Design review of an antibody Fv against a DUF5348 protein

The target is a DUF5348 domain-containing protein from Pseudomonadaceae.

Target sequence: MLKPGVRYLLIDLDESIPGYLLDNIYYEDGHRCGELKDGTFYYNMIDGITGEPKYPDGRAGHLDGMEIIRVGDGLRFRLEPEDA

Starting Fv, with heavy (H:) and light (L:) chains each numbered sequentially: VH: EVQLQQSGPELVQPGASVKISCKTSGYTFTKNRMHWVKQSHGKSLEWIGGINPRKGEASYKQSFKDKATLTVDKSSSTAYMELNSLTSEDSAVYYCATWGNLYWGQGTLVTVSA VL: DILLTQSPAILSVSPGERVSFSCRASQSVGVYFHWFQQRINGSPRLLIEYASKLISGIPSRFSGSGSGTDFTLTINSVESEDIADYYCQQMLQDPRTFGSGTKLEIK

Computed backbone of the complex, before any changes:
Amino acid sequence: MLKPGVRYLLIDLDESIPGYLLDNIYYEDGHRCGELKDGTFYYNMIDGITGEPKYPDGRAGHLDGMEIIRVGDGLRFRLEPEDA
Amino acid sequence: EVQLQQSGPELVQPGASVKISCKTSGYTFTKNRMHWVKQSHGKSLEWIGGINPRKGEASYKQSFKDKATLTVDKSSSTAYMELNSLTSEDSAVYYCATWGNLYWGQGTLVTVSA
Amino acid sequence: DILLTQSPAILSVSPGERVSFSCRASQSVGVYFHWFQQRINGSPRLLIEYASKLISGIPSRFSGSGSGTDFTLTINSVESEDIADYYCQQMLQDPRTFGSGTKLEIK
């Protein structure tokens, strides 16, 4: 269960940090890019190459414990509190 | 635009130490793990270790735990690898690499004189 | 440690031919698997990330396939600039490991 008011970094196996969750809202570089709702991770941004939504129905992954599992390729991003 | 610029070649005597730098630019230094890779004359690539630049925490291949020390300086966006107690077996090109090994430094040749 | 076995050690082909590089992992790495090119006197260059995703700027004649333990890099029409050594790498876990490489020669 993610704590209210706590930023959770998304961190891949190579310690890359694309963004963070705060109050179930996903941010990249300060911009709201998606949300975590009912265990489903949504990413609402447009693919800059195709001009189409990167995920047509917004569903980009799901929460499994303290990890987000990306659709398609199953890449894992652990959720870590930013020095809470 | 992303650059990993390594320090120049080293010619050193057995038993000495060397510290190789990897200065980064064009991305946020703390958002990606920095890896170090050895390539001996036989062209084998061998992972030495990696360092989390945000936390300063390093992980090493077991054979390098007593040979290599990885550090970072966040203020200069620079990663370092120190190799100690050098022998001829340490003669190699050493690379830094980041972003899942998308970006590589140009390599640093270390030659340990016989 | 996860052992990566590349085969063959040397591939010798004519320009325009299709060539495939094989790499096998000693245990499943899922899709946490990369392919690299290294030309003489150059740094390794990432070609394919996560088994099949072509890196921006890499020619479309390169492709990757596989998951788990068996992986293939393919060049569908080899060009002279493709003369290089090719390496696989797993990045599922530390220690990260590389295959021993396959040298591509062009007649």

All structures and binding effects described here come from computation, not measurement.

The first mutant is H:K31G + H:R33T + L:Y32I. In the starting design, H:Lys31 forms a salt bridge with target Asp29, H:Arg33 lies against target Asp14 and Glu15, and L:Tyr32 rests on target Leu13 and Leu75 while hydrogen-bonding to the Arg76 backbone. The combination is predicted to weaken binding greatly. No reliable pose emerges, and the loss cannot be traced to any one mutation. The starting design remains the template, the best design so far, on which each new mutant is built.

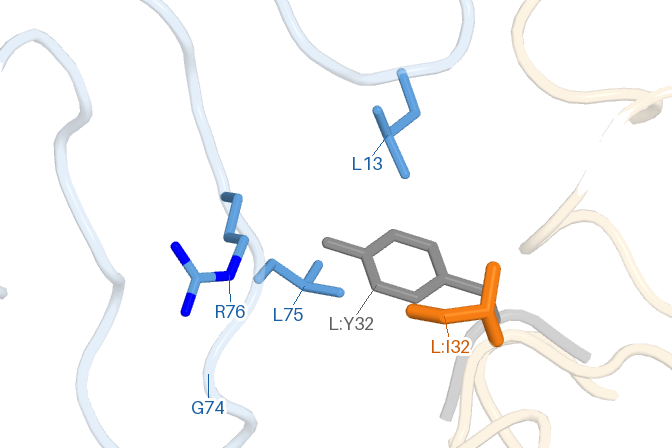
L:Y32I overlaid on the template's pose near target Leu13, Leu75 and Arg76, with the old side chain gray, the new one orange and target residues blue. These views use one predicted model apiece and draw its polar contacts as dashes; a bond that most other predictions lack is treated as absent in the text.

L:Y32F + L:K53P + L:L92M removes the hydroxyl from that same tyrosine. It also replaces L:Lys53, which pairs with target Asp73 close to Arg70, and L:Leu92, which grazes target Leu13. Incorporating these mutations is expected to reduce affinity, so the template stays. The bound arrangement is uncertain, but a lost hydrogen bond to target Arg76 or a loop constrained by proline could contribute.

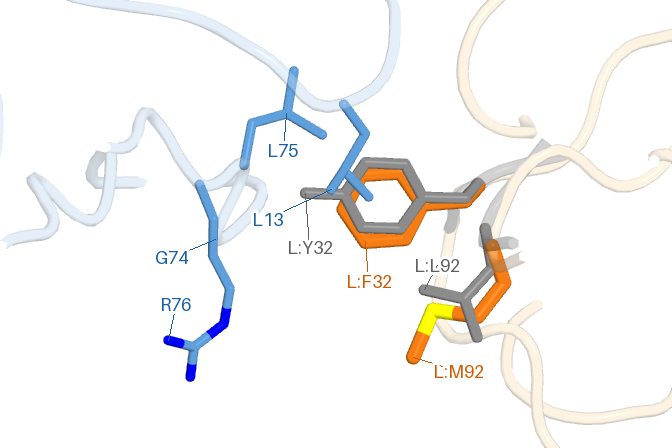
L:Y32F and L:L92M overlaid on the template's pose near target Leu13, Leu75 and Arg76.

L:K53S changes only the lysine beside target Asp73 and Arg70. Predicted binding strength seems about level with the template's, and the mutation is not kept. Serine makes no lasting target contact, while H:Arg54 and H:Lys55 now sit near the like-charged target Arg78. The old lysine's attraction to the aspartate may have been roughly offset by repulsion from target Arg70.

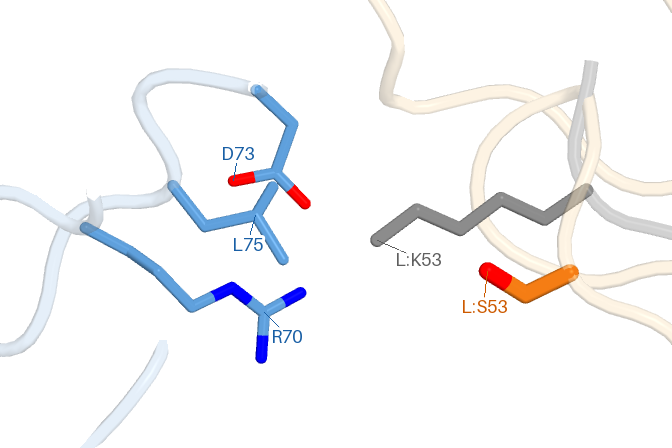
L:K53S beside target Arg70, Asp73 and Leu75.

In H:N52Y + L:Y50K, the residues replaced are an asparagine hydrogen-bonded to target Glu15 and a tyrosine lying against target Leu75. We would expect binding to be much weaker than the template's, and neither mutation is retained. The model cannot place this mutant with confidence. Crowding at the glutamate and a charge beside the hydrophobic leucine are both possible causes.

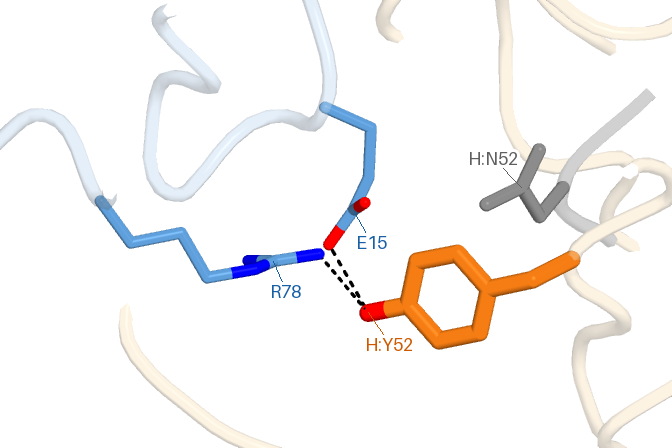
H:N52Y with target Glu15 and Arg78.

H:R54K + L:Y32F alters the arginine that forms a salt bridge with target Glu80, along with the tyrosine that reaches the target Arg76 backbone. Introducing the pair sharply decreases computed affinity, leaving the template in place. There is no dependable pose to inspect. Both swaps look conservative, but lysine lacks arginine's broad hydrogen-bonding group and phenylalanine lacks the hydroxyl, and either difference could matter.

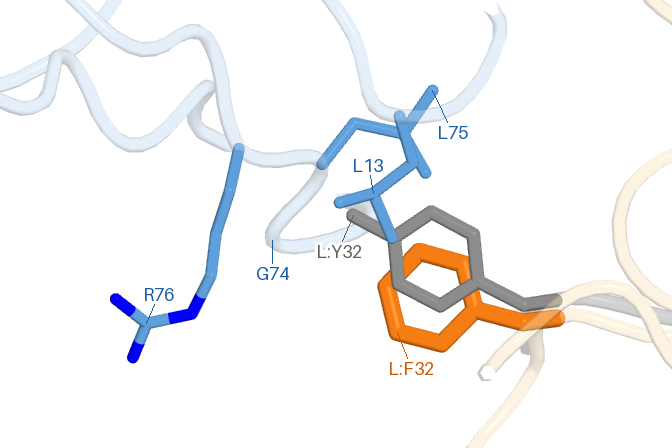
L:Y32F superimposed on the template's pose beside target Leu13, Leu75 and Arg76.

Next is H:R33Y + L:V31L + L:R96K. H:Arg33 contacts target Asp14 and Glu15, L:Val31 brushes target Asp73 and Leu75, and L:Arg96 holds both the target's Asp14 side chain and its Leu13 backbone. Modelled engagement of the target wanes steeply, and the set is dropped. No clear binding geometry is found, although disturbing the arginines around target Asp14 is a plausible cause.

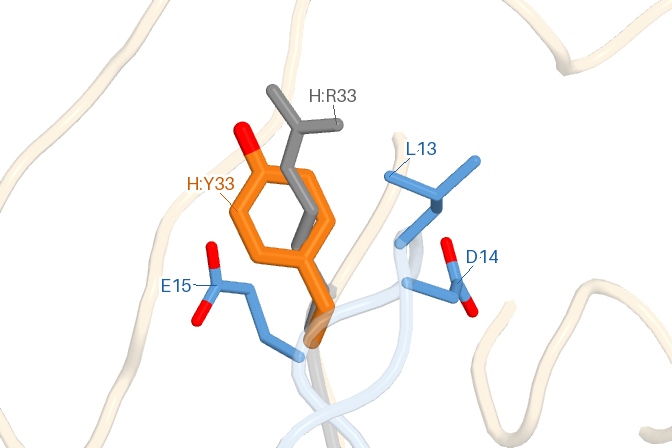
H:R33Y overlaid on the template's pose near target Leu13, Asp14 and Glu15.

H:G100K adds a side chain in CDR-H3, where glycine offers only a backbone hydrogen bond to target Asp14. In the computational screen, it is predicted to strengthen binding. H:Lys100 keeps that bond, lies against target Asp14 and forms a salt bridge with target Asp12. Reaching another carboxylate on this acidic loop probably outweighs the loss of the backbone bond between H:Arg33 and target Asp14. This mutant becomes the template.

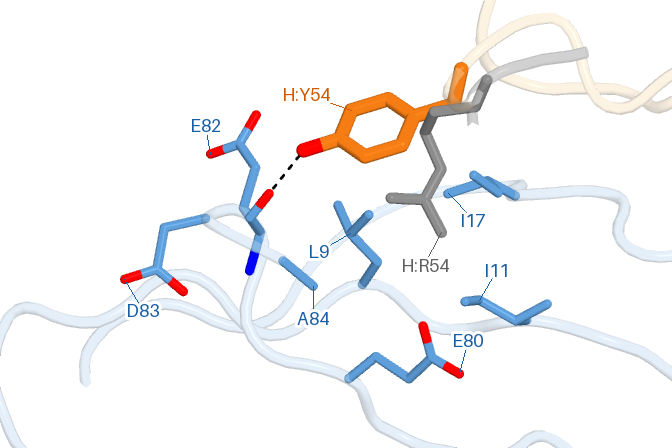
H:R54Y beside target Leu9, Ile11, Ile17 and Glu80.



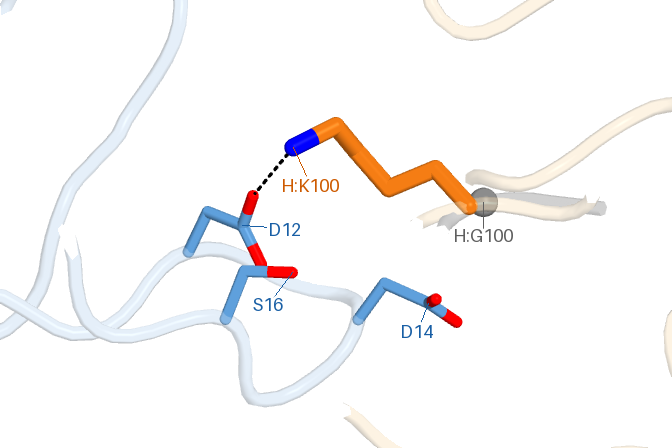
H:G100K with target Asp12, Asp14 and Ser16.

Just before H:G100K in the order of testing, and therefore still built on the starting design, comes H:R54Y + L:Y50W. It replaces the arginine paired with target Glu80 and enlarges the ring resting on target Leu75. Binding is predicted to be much weaker than the starting design's, and neither mutation is carried forward. The pose is unresolved, so a lost salt bridge and an oversized ring are only candidate explanations.

H:K31L + H:N32H + H:E57K is built on the template carrying H:G100K. H:Lys31 meets target Ile17 through packing and a backbone hydrogen bond, and pairs with target Asp29. H:Asn32 hydrogen-bonds to target Ser16, and H:Glu57 has no persistent contact. Predicted binding strength seems higher than the template's, and all three mutations are carried forward. H:Leu31 keeps the contacts with target Ile17 without the salt bridge, H:His32 keeps the bond to Ser16, and H:Lys57 stays free. H:Lys100 also settles against target Ser16, while H:His35 loses its packing against Asp14. Leucine may suit the hydrophobic isoleucine, and the charge reversal may suit an acidic target, but their contributions cannot be separated.

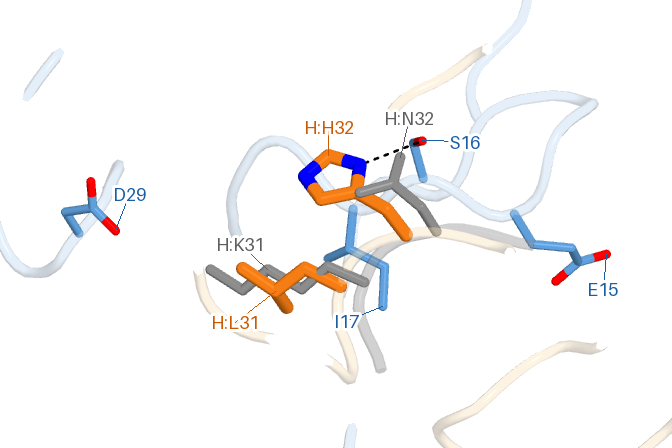
H:K31L and H:N32H with target Glu15, Ser16, Ile17 and Asp29.

H:R33G + H:K55Y replaces H:Arg33, which in this template forms a salt bridge with target Asp14, and H:Lys55, which forms one with target Glu80. We would expect binding to be far weaker than the template's, so both are discarded. No trustworthy pose results. Removing positive partners from both acidic sites is a likely reason, and glycine may also loosen CDR-H1.

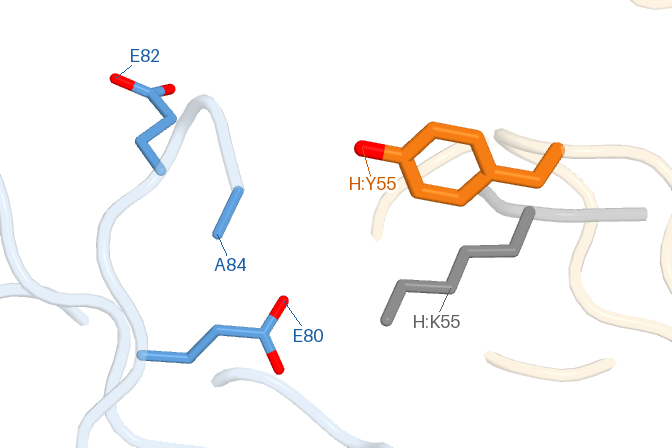
H:K55Y overlaid on the template's pose near target Glu80, Glu82 and Ala84.

In H:R54H + L:V31I, the outgoing arginine lies against target Ile17 and pairs with Glu80, while the valine only skims target Asp73 and Leu75. Introducing these mutations greatly decreases predicted affinity, and the template stands. L:Ile31 fits more closely against its neighbors, but H:His54 makes only glancing contact with target Leu9 and Glu82. Other contacts disappear too, including the salt bridge from H:Arg33 to target Asp14. Histidine, shorter and mostly neutral, probably cannot stand in for arginine here.

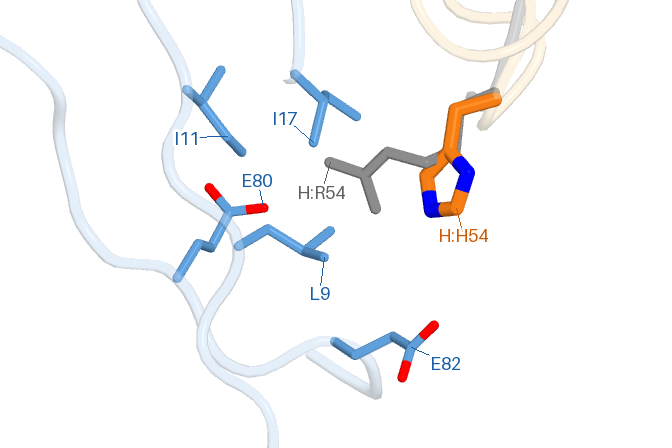
H:R54H among target Leu9, Ile11, Ile17, Glu80 and Glu82.

H:N101L + H:L102K changes neighboring CDR-H3 residues, neither in sustained contact with the target. Modelled engagement intensifies, and this mutant becomes the template. The new side chains make no sustained contact either, so the contacts do not explain the gain. An effect on loop shape or overall charge is possible.

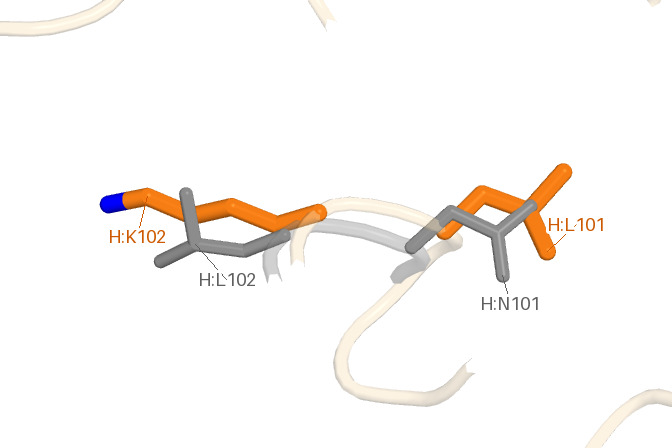
H:N101L and H:L102K, with no target residue near enough to be drawn.

L:Y50D puts an acid in place of the CDR-L2 tyrosine that rests on target Leu75. It is predicted to weaken binding and is not kept. L:Asp50 still touches that leucine, as L:Val31 now does more closely, and gains a salt bridge with target Arg70, but it also sits near target Asp73. Repulsion there, together with the loss of the aromatic surface, may cost more than the new pairing returns.

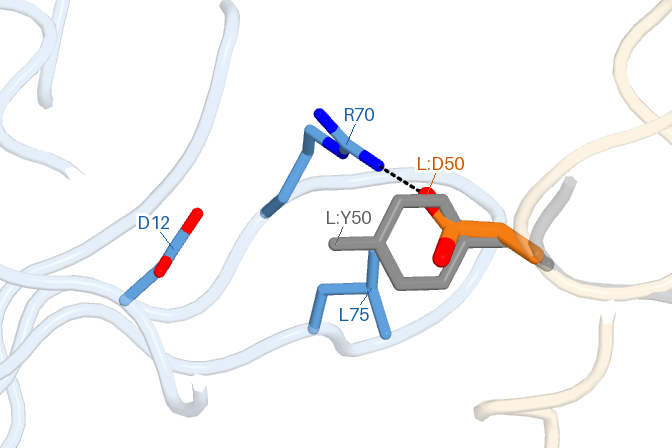
L:Y50D with target Asp12, Arg70 and Leu75.

H:N52Y + H:K100N + L:Y50F replaces the partners of target Glu15, Asp12 and Leu75, respectively. Incorporating the set is expected to reduce affinity greatly, so the template is unchanged. H:Tyr52 lies against target Glu15 and Ile17 without the former hydrogen bond, H:Asn100 offers target Asp12 a hydrogen bond instead of a salt bridge, and L:Phe50 still covers target Leu75. H:Arg54 leaves target Ile17 and bonds to the Glu82 backbone. The altered polar contacts point toward the heavy-chain mutations, though neither is tested alone.

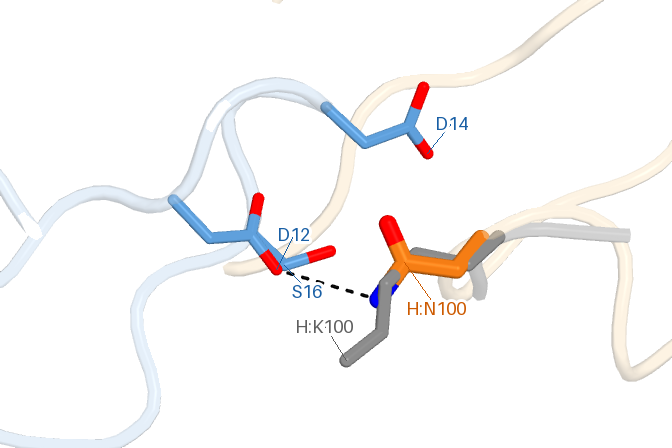
H:K100N beside target Asp12, Asp14 and Ser16.

H:R33L exchanges the arginine that lies against target Asp14 and pairs with its charge for a hydrophobic residue. Computed binding strength seems far lower than the template's, and the mutation is rejected. Leucine still touches target Asp14, and Glu15 as well, but cannot form the salt bridge. The hydrogen bonds from H:Asn52 to target Glu15 and from L:Arg96 to the target Leu13 backbone also vanish. This suggests that the arginine supplies charge and supports the surrounding polar network, which packing alone cannot do.

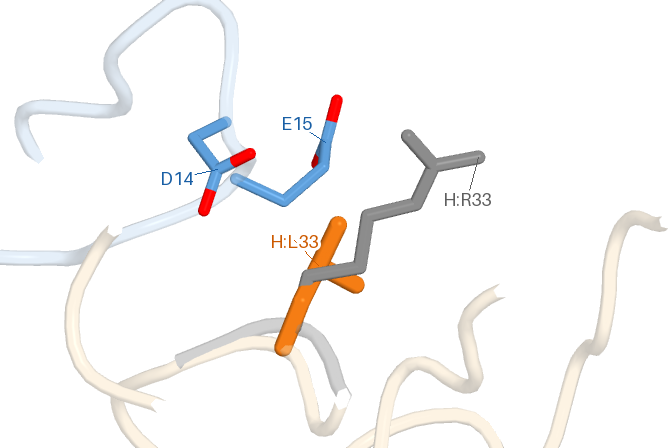
H:R33L with target Asp14 and Glu15.

The best design overall carries H:K31L + H:N32H + H:E57K + H:G100K + H:N101L + H:L102K with an unchanged light chain, and is predicted to bind far better than the starting Fv.

Final sequence: VH: EVQLQQSGPELVQPGASVKISCKTSGYTFTLHRMHWVKQSHGKSLEWIGGINPRKGKASYKQSFKDKATLTVDKSSSTAYMELNSLTSEDSAVYYCATWKLKYWGQGTLVTVSA VL: DILLTQSPAILSVSPGERVSFSCRASQSVGVYFHWFQQRINGSPRLLIEYASKLISGIPSRFSGSGSGTDFTLTINSVESEDIADYYCQQMLQDPRTFGSGTKLEIK

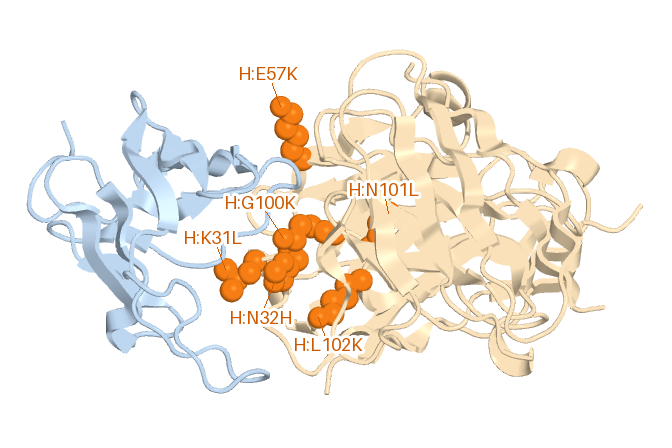
The final complex, with the target pale blue, the binder pale orange and side chains that differ from the start as orange spheres.

The predictions favor a binder that surrounds the target's acidic loop, from Asp12 to Glu15, with positive charges and hydrogen-bond donors. Single mutations give the clearest support to H:Arg33 facing target Asp14 and H:Lys100 reaching Asp12. H:His35, H:Asn52 and L:Arg96 complete that network, with L:Met91 packed alongside. Nearby, H:His32 bonds to target Ser16 and H:Leu31 meets Ile17, while the long basic side chains of H:Arg54 and H:Lys55 pair with target Glu80. On the light chain, the predictions favor keeping the aromatic L:Tyr32 and L:Tyr50 over the hydrophobic patch around target Leu75, whereas L:Lys53 can give way to serine.

They argue against a hydrophobic replacement such as leucine for H:Arg33, and against an acid in place of L:Tyr50. Every mutant that changes H:Asn52, H:Arg54 or L:Tyr32 also loses predicted affinity, even with conservative swaps, although those positions are only ever changed alongside others.